# An antibody Fv against the toxin RelE

A proline at the start of a helix marks one edge of this site on the addiction module toxin RelE. The helix runs on through aliphatic side chains and a lysine, with a polar loop and a second, charged helix nearby.

Target: MNTVVELPEFIKRASKLLDDTERERLIMYLATNPLAGVLLRGTGGIRKLRWKRQNAGKSSGVRVIYYYHDSRYPLFLLTLFGKSEKTNISPAERSILAKLTKILLEEYQQRQ

Starting Fv: VH: QVQLKQSGPGLVQPSQSLSITCTVSGFPANDYHVHWVRQSPGKGLEWLGVILLSGLTDYNTPFTSRLSINKDNSKSQVFFKMNSLQSNDTAIYYCARSLGTLDGYFDYWGQGTLVTVSA VL: DILLTQSPVILSVSPGERVSFSCRASQSISNYLHWYQQRTNGSPRLLIKYASHLEDGIPSRFSGSGSGTDFTLSINSVESEDIADYYCQQSYRLPITFGAGTKLELK

Backbone model:
Amino acid sequence: MNTVVELPEFIKRASKLLDDTERERLIMYLATNPLAGVLLRGTGGIRKLRWKRQNAGKSSGVRVIYYYHDSRYPLFLLTLFGKSEKTNISPAERSILAKLTKILLEEYQQRQ
Amino acid sequence: QVQLKQSGPGLVQPSQSLSITCTVSGFPANDYHVHWVRQSPGKGLEWLGVILLSGLTDYNTPFTSRLSINKDNSKSQVFFKMNSLQSNDTAIYYCARSLGTLDGYFDYWGQGTLVTVSA
Amino acid sequence: DILLTQSPVILSVSPGERVSFSCRASQSISNYLHWYQQRTNGSPRLLIKYASHLEDGIPSRFSGSGSGTDFTLSINSVESEDIADYYCQQSYRLPITFGAGTKLELK
């Protein structure tokens, strides 16, 4: 089971889009299934997971953006967004995410 | 109330450096990303680059050799520095905020800093 | 780089008229198109995000539509405070780019 680290943007968006029970379920699911999300090409290991909310008033899903390298490192929850705003990740967004993965690995390694 | 306040001198001699400070206030916490955009009669609105809360920077390609964006999160300040200014760098320079790492629109803008590079 | 072409360059209207601003992208940008208003001596002000989503605090007379390459900003009844320059901006590919603007003025 992998350590999961929530980055500040994920924490902020999750508080608006998920209740605490759903958030805990998502974290547990990814801690045990780190490869579940679809790998976004050109990002260096960023994955997108479609997550269905179980709330009656929030039947539409969310997209969870996370980084997973391997079991030596935490799984980093980067952000999430609702389906109604956008349906996928643009080339500009992929470029930014690719640079972010390099920084996350370097900072974690320096803390070792 | 979110505000972005810019400071820095407006008149620059050729080949000198430009430094502008953007101070973000009125928004609690540390959840903002700052972009820089300039506006000139010749090229209109032109995106220069971004610094994310994480410190990640990304610069528009023509500016990568002479642009540096840095920040001090404890003071809610972002520092813009551009070297080797020439007359075609005369423009109004703006800092602008985005809330999300993947949000490419700017909900608040600084007041602008008119920068004139003498010939 | 993605070119955004705005037309017309100038719109001249009387108060109460409906107006539309055009923005055309050189390639598909999905709905990654945003609209700004800039009054004389002012900074840009976000009106519309993601082609059609009205920003909080913007009057409902403003609306946006389109996807792909053709986008429209509309004001259904122009008020004198709407006299400004209007810009479109794409965020689909880096670098972020802007249109050249359309000036709205009174007849």
């Amino acid at each position: 089971m992998n350590t999961v680290v929530e980055l500040p943007e994920f924490i902020k968006r999750a508080s608006k889009l998920l209740d605490d029970t759903e958030r805990e379920r998502l974290i547990m699911y990814l801690a045990t299934n780190p490869l579940a999300g679809v790998l976004l090409r050109g990002t260096g290991g960023i994955r997108k997971l479609r997550w269905k909310r179980q709330n009656a008033g929030k039947s539409s899903g969310v997209r969870v953006i996370y980084y997973y390298h391997d079991s030596r490192y935490p799984l980093f929850l980067l952000t999430l967004f609702g389906k109604s705003e956008k349906t996928n990740i643009s080339p500009a967004e992929r470029s930014i995410l690719a640079k972010l993965t390099k920084i996350l690995l370097e900072e974690y390694q320096q803390r070792q | 109330q979110v505000q972005l306040k810019q400071s820095g001198p407006g008149l620059v001699q050729p080949s000198q450096s430009l430094s502008i400070t953007c101070t973000v206030s009125g928004f609690p916490a540390n959840d903002y990303h700052v972009h820089w955009v300039r506006q000139s009669p010749g090229k209109g609105l032109e995106w220069l680059g971004v610094i994310l809360l994480s410190g990640l920077t990304d610069y528009n390609t023509p500016f990568t050799s002479r642009l540096s964006i840095n920040k001090d999160n404890s003071k809610s300040q972002v520092f813009f520095k551009m070297n080797s200014l020439q007359s075609n760098d005369t423009a109004i320079y703006y800092c602008a905020r985005s809330l999300g790492t993947l949000d490419g629109y700017f909900d608040y803008w600084g007041q602008g800093t008119l920068v004139t590079v003498s010939a | 780089d993605i070119l955004l072409t705005q037309s017309p360059v100038i719109l001249s209207v009387s108060p109460g008229e409906r107006v539309s601003f055009s923005c055309r992208a050189s390639q598909s940008i999905s709905n990654y198109l945003h609209w700004y208003q800039q009054r004389t001596n002012g900074s840009p002000r976000l009106l519309i995000k993601y082609a059609s989503h009205l920003e909080d605090g913007i009057p409902s007379r403003f609306s946006g539509s389109g996807s792909g390459t053709d986008f429209t900003l509309s004001i259904n009844s122009v008020e004198s405070e709407d006299i400004a320059d209007y810009y479109c901006q794409q965020s689909y590919r880096l670098p972020i780019t802007f249109g050249a603007g359309t000036k709205l003025e009174l007849k």

All structures and binding effects here are computed, not measured. Numbering is sequential along each chain, not by an antibody scheme. Swaps and residues marked VH or VL belong to the binder, and unmarked residues to RelE.

## VL R93F

VL Arg93, in CDR-L3, rests against Pro91. Predicted binding improves after the swap, and this mutant becomes the current lead. Phenylalanine touches the same proline, perhaps gaining from ring-on-ring packing, though no new contact explains the change.

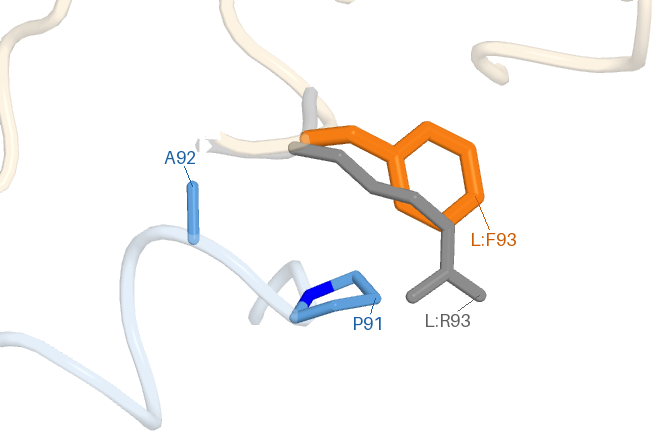
VL R93F beside Pro91 and Ala92, with the old side chain gray, the new one orange and target residues blue. Dashes in these pictures mark polar contacts in a single prediction; the text follows the consensus of the predictions, so the two can differ.

## VH T101L/D103I

In CDR-H3, VH Thr101 hydrogen-bonds to Glu9 and VH Asp103 forms a salt bridge with Arg13. The mutant is predicted to stick better than the current lead and replaces it. VH Leu101 keeps a backbone bond to Glu9 and packs against Glu9, Leu78 and Leu100, while VH Ile103 meets Ile96. Burying this nonpolar surface probably outweighs the lost polar bonds.

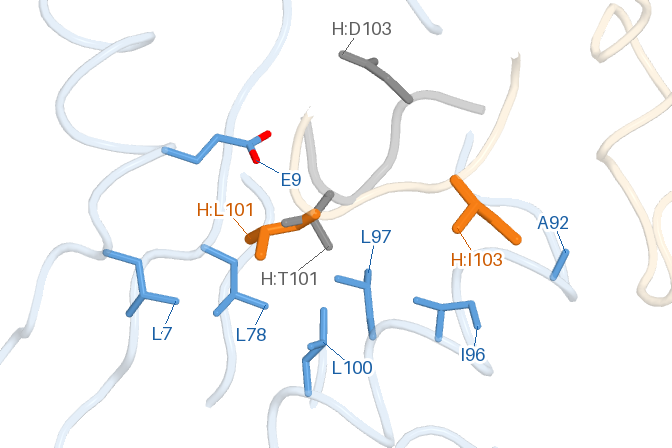
VH T101L/D103I with Glu9, Leu78, Ile96 and Leu100.

## VH L53F/L102P/VL Y32T

VH Leu53 has no steady partner, but VH Leu102 lies against Lys86, Glu93 and Leu97. VL Tyr32, in CDR-L1, touches Ser90 and hydrogen-bonds to Lys86, Glu93 and the Asn88 backbone. Relative to the current lead, predicted binding is far worse. The pose shifts: VL Thr32 loses hold, VH Pro102 meets Ile96 and Leu97, and VH Phe53 grazes Leu7. Proline may distort CDR-H3 just as the tyrosine's bonds disappear.

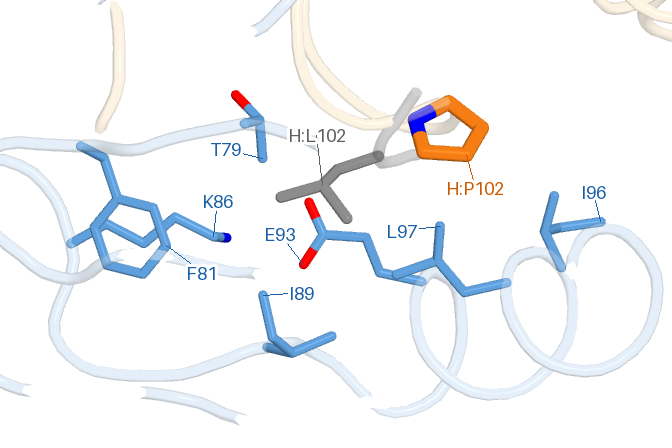
VH L102P among Lys86, Glu93, Ile96 and Leu97.

## VH L56I/VL F93Y

VH Leu56, in CDR-H2, touches Lys99 and Ile103, and VL Phe93 covers Pro91. The model suggests little effect on binding, so the current lead stays. Both conservative replacements keep their partners.

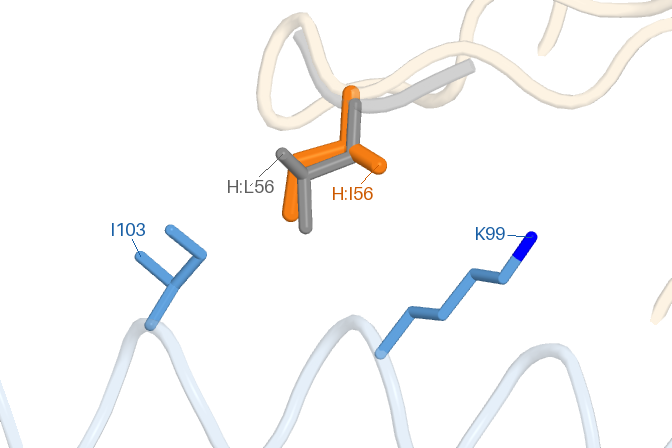
VH L56I next to Lys99 and Ile103.

## VH L52Y/L53D/VL F93I

VH Leu52 contacts Ile96 and Lys99, VH Leu53 has no lasting contact, and VL Phe93 meets Pro91. Following these swaps, the Fv is expected to bind less tightly. The three positions keep the same contacts, but VH Asp58 leaves Lys99 and VH Leu102 leaves Lys86. No single swap can be blamed.

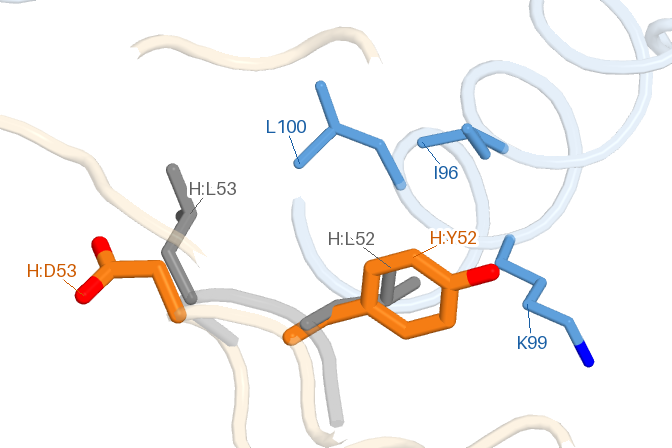
VH L52Y/L53D near Ile96, Lys99 and Leu100.

## VH S54K/D58E/I103E

VH Ser54 skims Leu100 and Ile103, VH Asp58 touches Lys99, and VH Ile103 touches Ile96. Predicted binding is about unchanged, and the swaps are not kept. VH Lys54 forms a salt bridge with Glu107 and VH Glu58 with Lys99, but VH Glu103 gives up Ile96. The new ion pairs may merely offset lost packing.

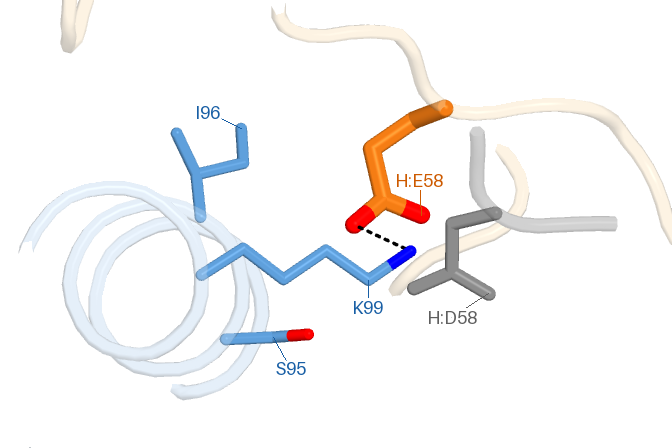
VH D58E with Ser95, Ile96 and Lys99.

## VL Y92L

VL Tyr92 lies against Ser90 and Pro91, with backbone hydrogen bonds to Ser90 and Ala92. The leucine mutant sticks worse than the current lead in the model. Packing survives, but the Ser90 bond goes, and VL Tyr32 loses Glu93. In this setting, one tyrosine may help position the other.

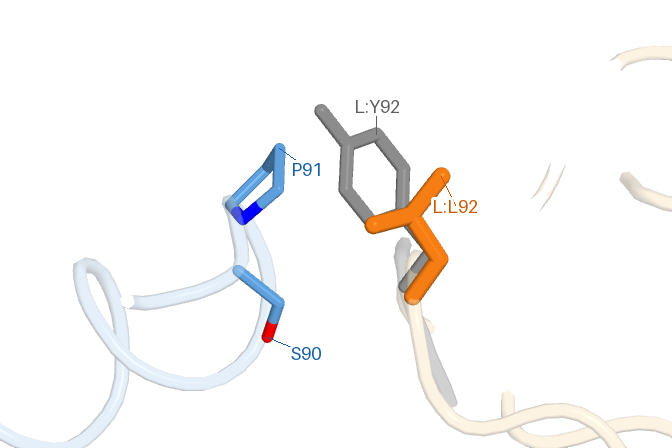
VL Y92L against Ser90 and Pro91.

## VL Y32P/L94F

VL Tyr32 bonds to Lys86, Asn88 and Glu93, while VL Leu94 touches only Ala92. Relative to the current lead, this pair is predicted to bind worse. VL Phe94 extends to Ser95 and Ile96, but VL Pro32 only brushes Ser90. Losing the ring and its bonds probably costs more than the added packing returns.

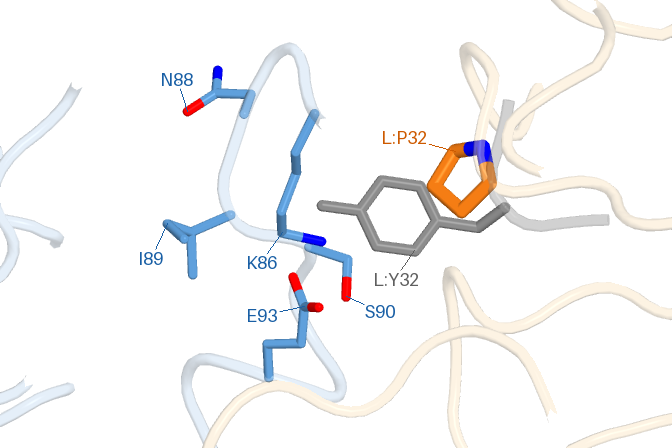
VL Y32P facing Lys86, Asn88, Ser90 and Glu93.

## VH L53D/VL Y92H/L94F

VH Leu53 stands clear of the target, VL Tyr92 holds Ser90 through Ala92, and VL Leu94 touches Ala92. The model indicates that these swaps diminish binding. VL Phe94 reaches Ile96, but VH Ile103 leaves it, and VL His92 lacks the Ser90 bond. VH Asp31 also approaches Glu9, where like charges may repel.

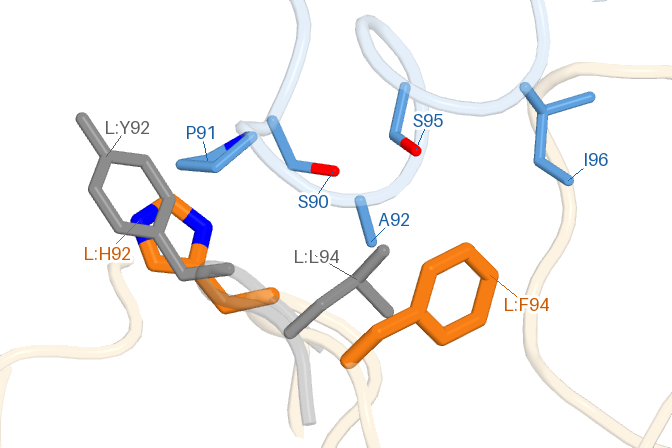
VL Y92H/L94F along Ser90, Pro91, Ala92 and Ile96.

## VL Y92D

This swap removes the VL Tyr92 ring from Ser90 and Pro91. The Fv is then expected to bind less tightly. Aspartate retains only the backbone bond to Ala92, and VL Tyr32 loses its bonds to Lys86 and Glu93, again suggesting that the tyrosines work together.

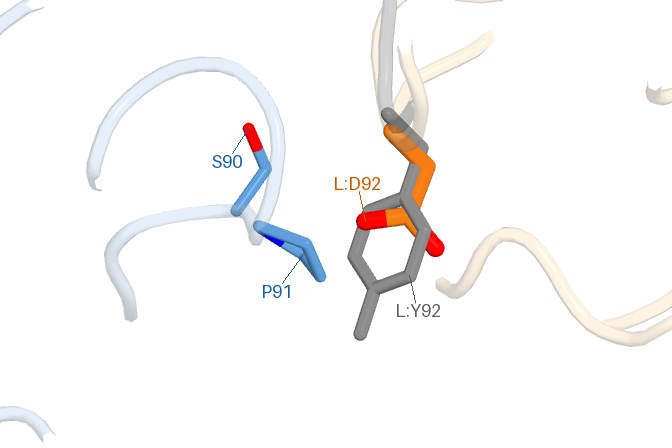
VL Y92D beside Ser90 and Pro91.

## VH G100P/I103L/VL F93W

VH Gly100 grazes Glu9, VH Ile103 contacts Ile96, and VL Phe93 sits on Pro91. Predicted binding falls steeply. All three replacements still touch their partners, though VH Leu102 loses Leu97 and VH Asp58 loses Lys99. Contacts hardly explain so large a drop; replacing flexible glycine with proline may strain CDR-H3.

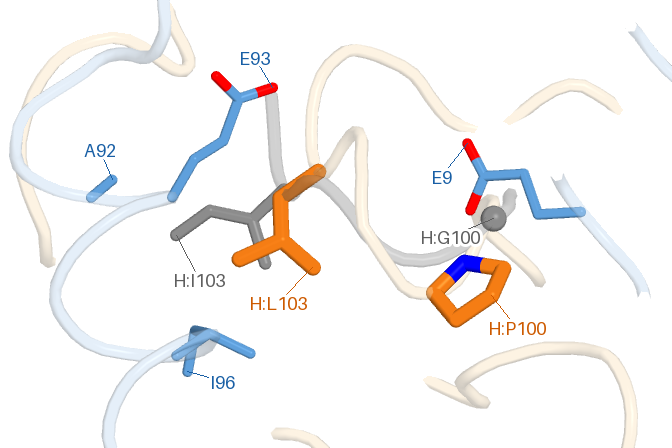
VH G100P/I103L with Glu9, Ala92 and Ile96.

## VH S54Y/VL Y32F/F93R

VH Ser54 scarcely reaches Leu100 and Ile103, VL Tyr32 bonds to Lys86, Asn88 and Glu93, and VL Phe93 covers Pro91. This mutant is predicted to stick better and becomes the current lead. VH Tyr54 spans Lys99, Leu100 and Ile103 and hydrogen-bonds to the Ile96 backbone. That fit plausibly pays for the bonds lost by VL Phe32, which still packs against Ser90. The restored VL Arg93 keeps Pro91.

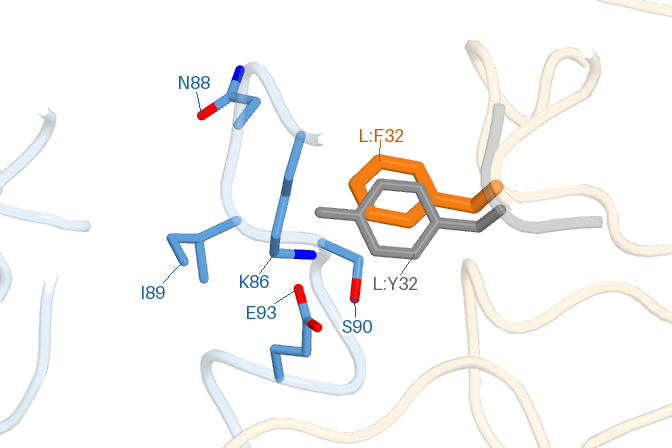
VL Y32F near Lys86, Asn88, Ser90 and Glu93.

## VH L53E/Y54L/VL H53T

VH Leu53 has no steady partner, VH Tyr54 lies along the Ile96 helix, and VL His53, in CDR-L2, touches Glu85 and bonds to the Ser84 backbone. Relative to the current lead, modelled binding is much worse. VH Leu54 only skims Leu100, and neither VH Glu53 nor VL Thr53 engages. Leucine probably lacks the reach of tyrosine, as well as its hydroxyl, though the other swaps may contribute.

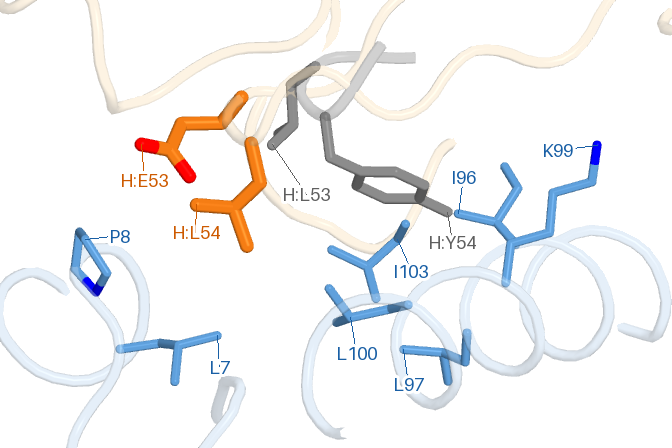
VH L53E/Y54L near Ile96, Lys99, Leu100 and Ile103.

## VH G104L/VL Y92D/L94F

VH Gly104 makes no lasting contact, VL Tyr92 touches Pro91 and bonds to Ala92, and VL Leu94 touches Ala92. The model says these swaps enhance binding, and they enter the current lead. VH Leu104, VL Phe94 and VH Tyr54 now all pack against Ile96, a likely source of the gain. VL Asp92 keeps the Ala92 backbone bond. It was unfavorable alone, but may cost less now that VL Phe32 has no hydroxyl to position.

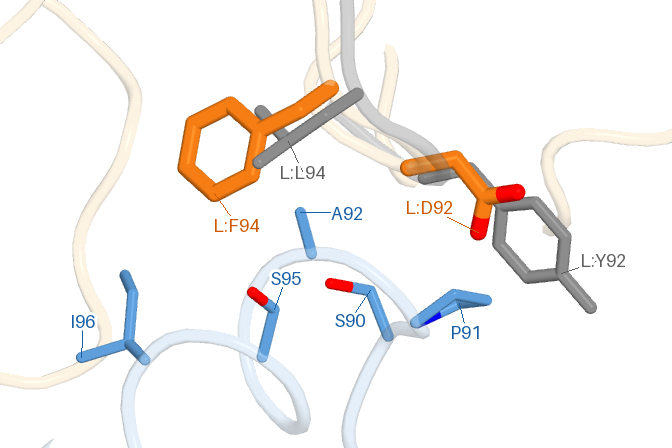
VL Y92D/L94F along Pro91, Ala92, Ser95 and Ile96.

## VH P28D/T57Q/VL R93Y

VH Pro28, in CDR-H1, grazes Lys12, VH Thr57 grazes Lys99, and VL Arg93 rests on Pro91. Following these swaps, the Fv is expected to bind about as tightly as the current lead, which stays. VH Asp28 finds no partner, VH Gln57 adds a backbone bond to Lys99, and VL Tyr93 keeps Pro91. These peripheral changes seem to matter little or to cancel.

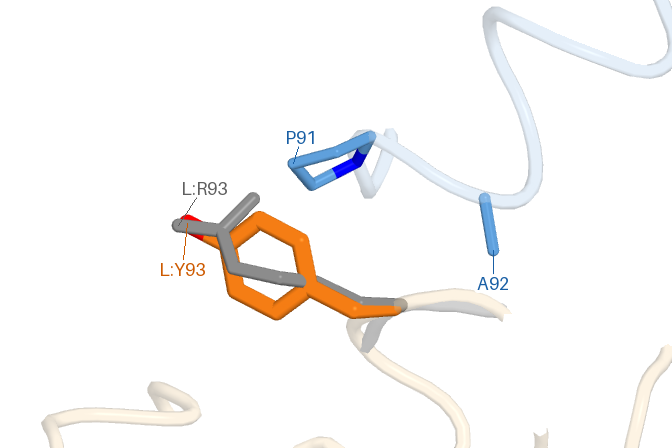
VL R93Y beside Pro91 and Ala92.

## VH Y54P/VL S91W

VH Tyr54 contacts Ile96, Lys99, Leu100 and Ile103, while VL Ser91 just brushes Ser90 and Ala92. Predicted binding is sharply reduced. VH Pro54 loses the helix, VH Leu104 leaves Ile96, and VL Trp91 gains no contact for its bulk. Removing the tyrosine is the likeliest cause, though it is not tested alone.

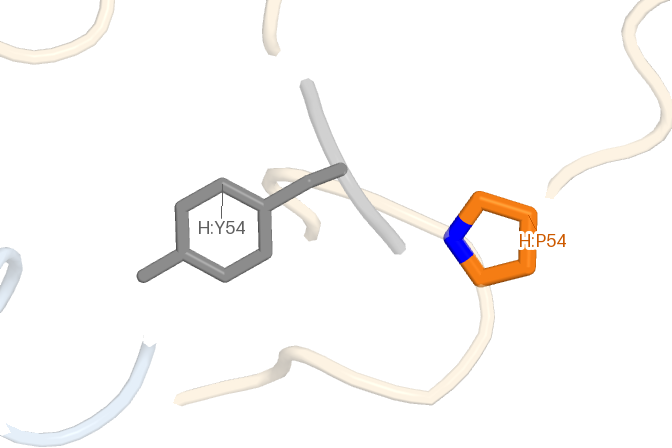
VH Y54P, with the old binder laid onto the new pose and no target residue close enough to draw.

## What RelE wants from a binder

The best design carries VH S54Y/T101L/D103I/G104L and VL Y32F/Y92D/L94F. It is predicted to bind far better than the starting Fv, with a confidently modelled interface.

Final Fv: VH: QVQLKQSGPGLVQPSQSLSITCTVSGFPANDYHVHWVRQSPGKGLEWLGVILLYGLTDYNTPFTSRLSINKDNSKSQVFFKMNSLQSNDTAIYYCARSLGLLILYFDYWGQGTLVTVSA VL: DILLTQSPVILSVSPGERVSFSCRASQSISNFLHWYQQRTNGSPRLLIKYASHLEDGIPSRFSGSGSGTDFTLSINSVESEDIADYYCQQSDRFPITFGAGTKLELK

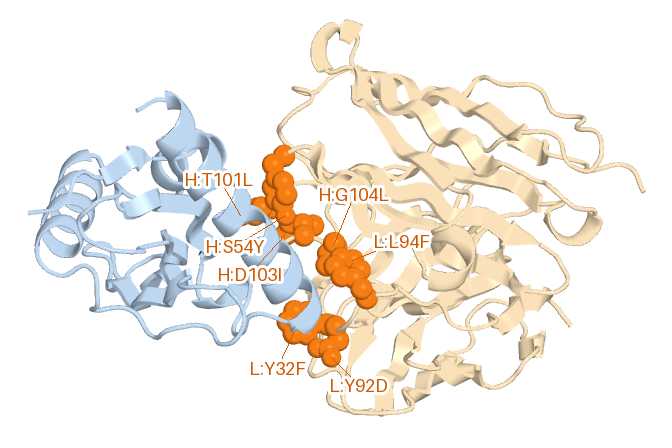
The final complex, with RelE pale blue, the Fv pale orange and side chains that differ from the start as orange spheres.

The predictions favor nonpolar cover around Ile96, Leu97, Leu100 and Ile103. That means tyrosine at VH 54, which also bonds to the helix backbone, leucines at VH 101, 102 and 104, and phenylalanine at VL 94. Most of these arrive in combinations, so their individual shares are uncertain.

At the rim, the best model pairs VH Asp31 with Lys12 and VH Asp58 with Lys99, and keeps backbone bonds to Glu9, Lys86 and Ala92. An aromatic ring at VL 32 suits Ser90, while Pro91 accepts arginine, phenylalanine or tyrosine at VL 93.

The predictions argue against prolines at VH 54, 100 and 102 or VL 32, against shrinking VH Tyr54, and against replacing VL Tyr92 by itself while VL Tyr32 is present. Acids at VH 53 find no partner and appear only in mutants predicted to bind worse.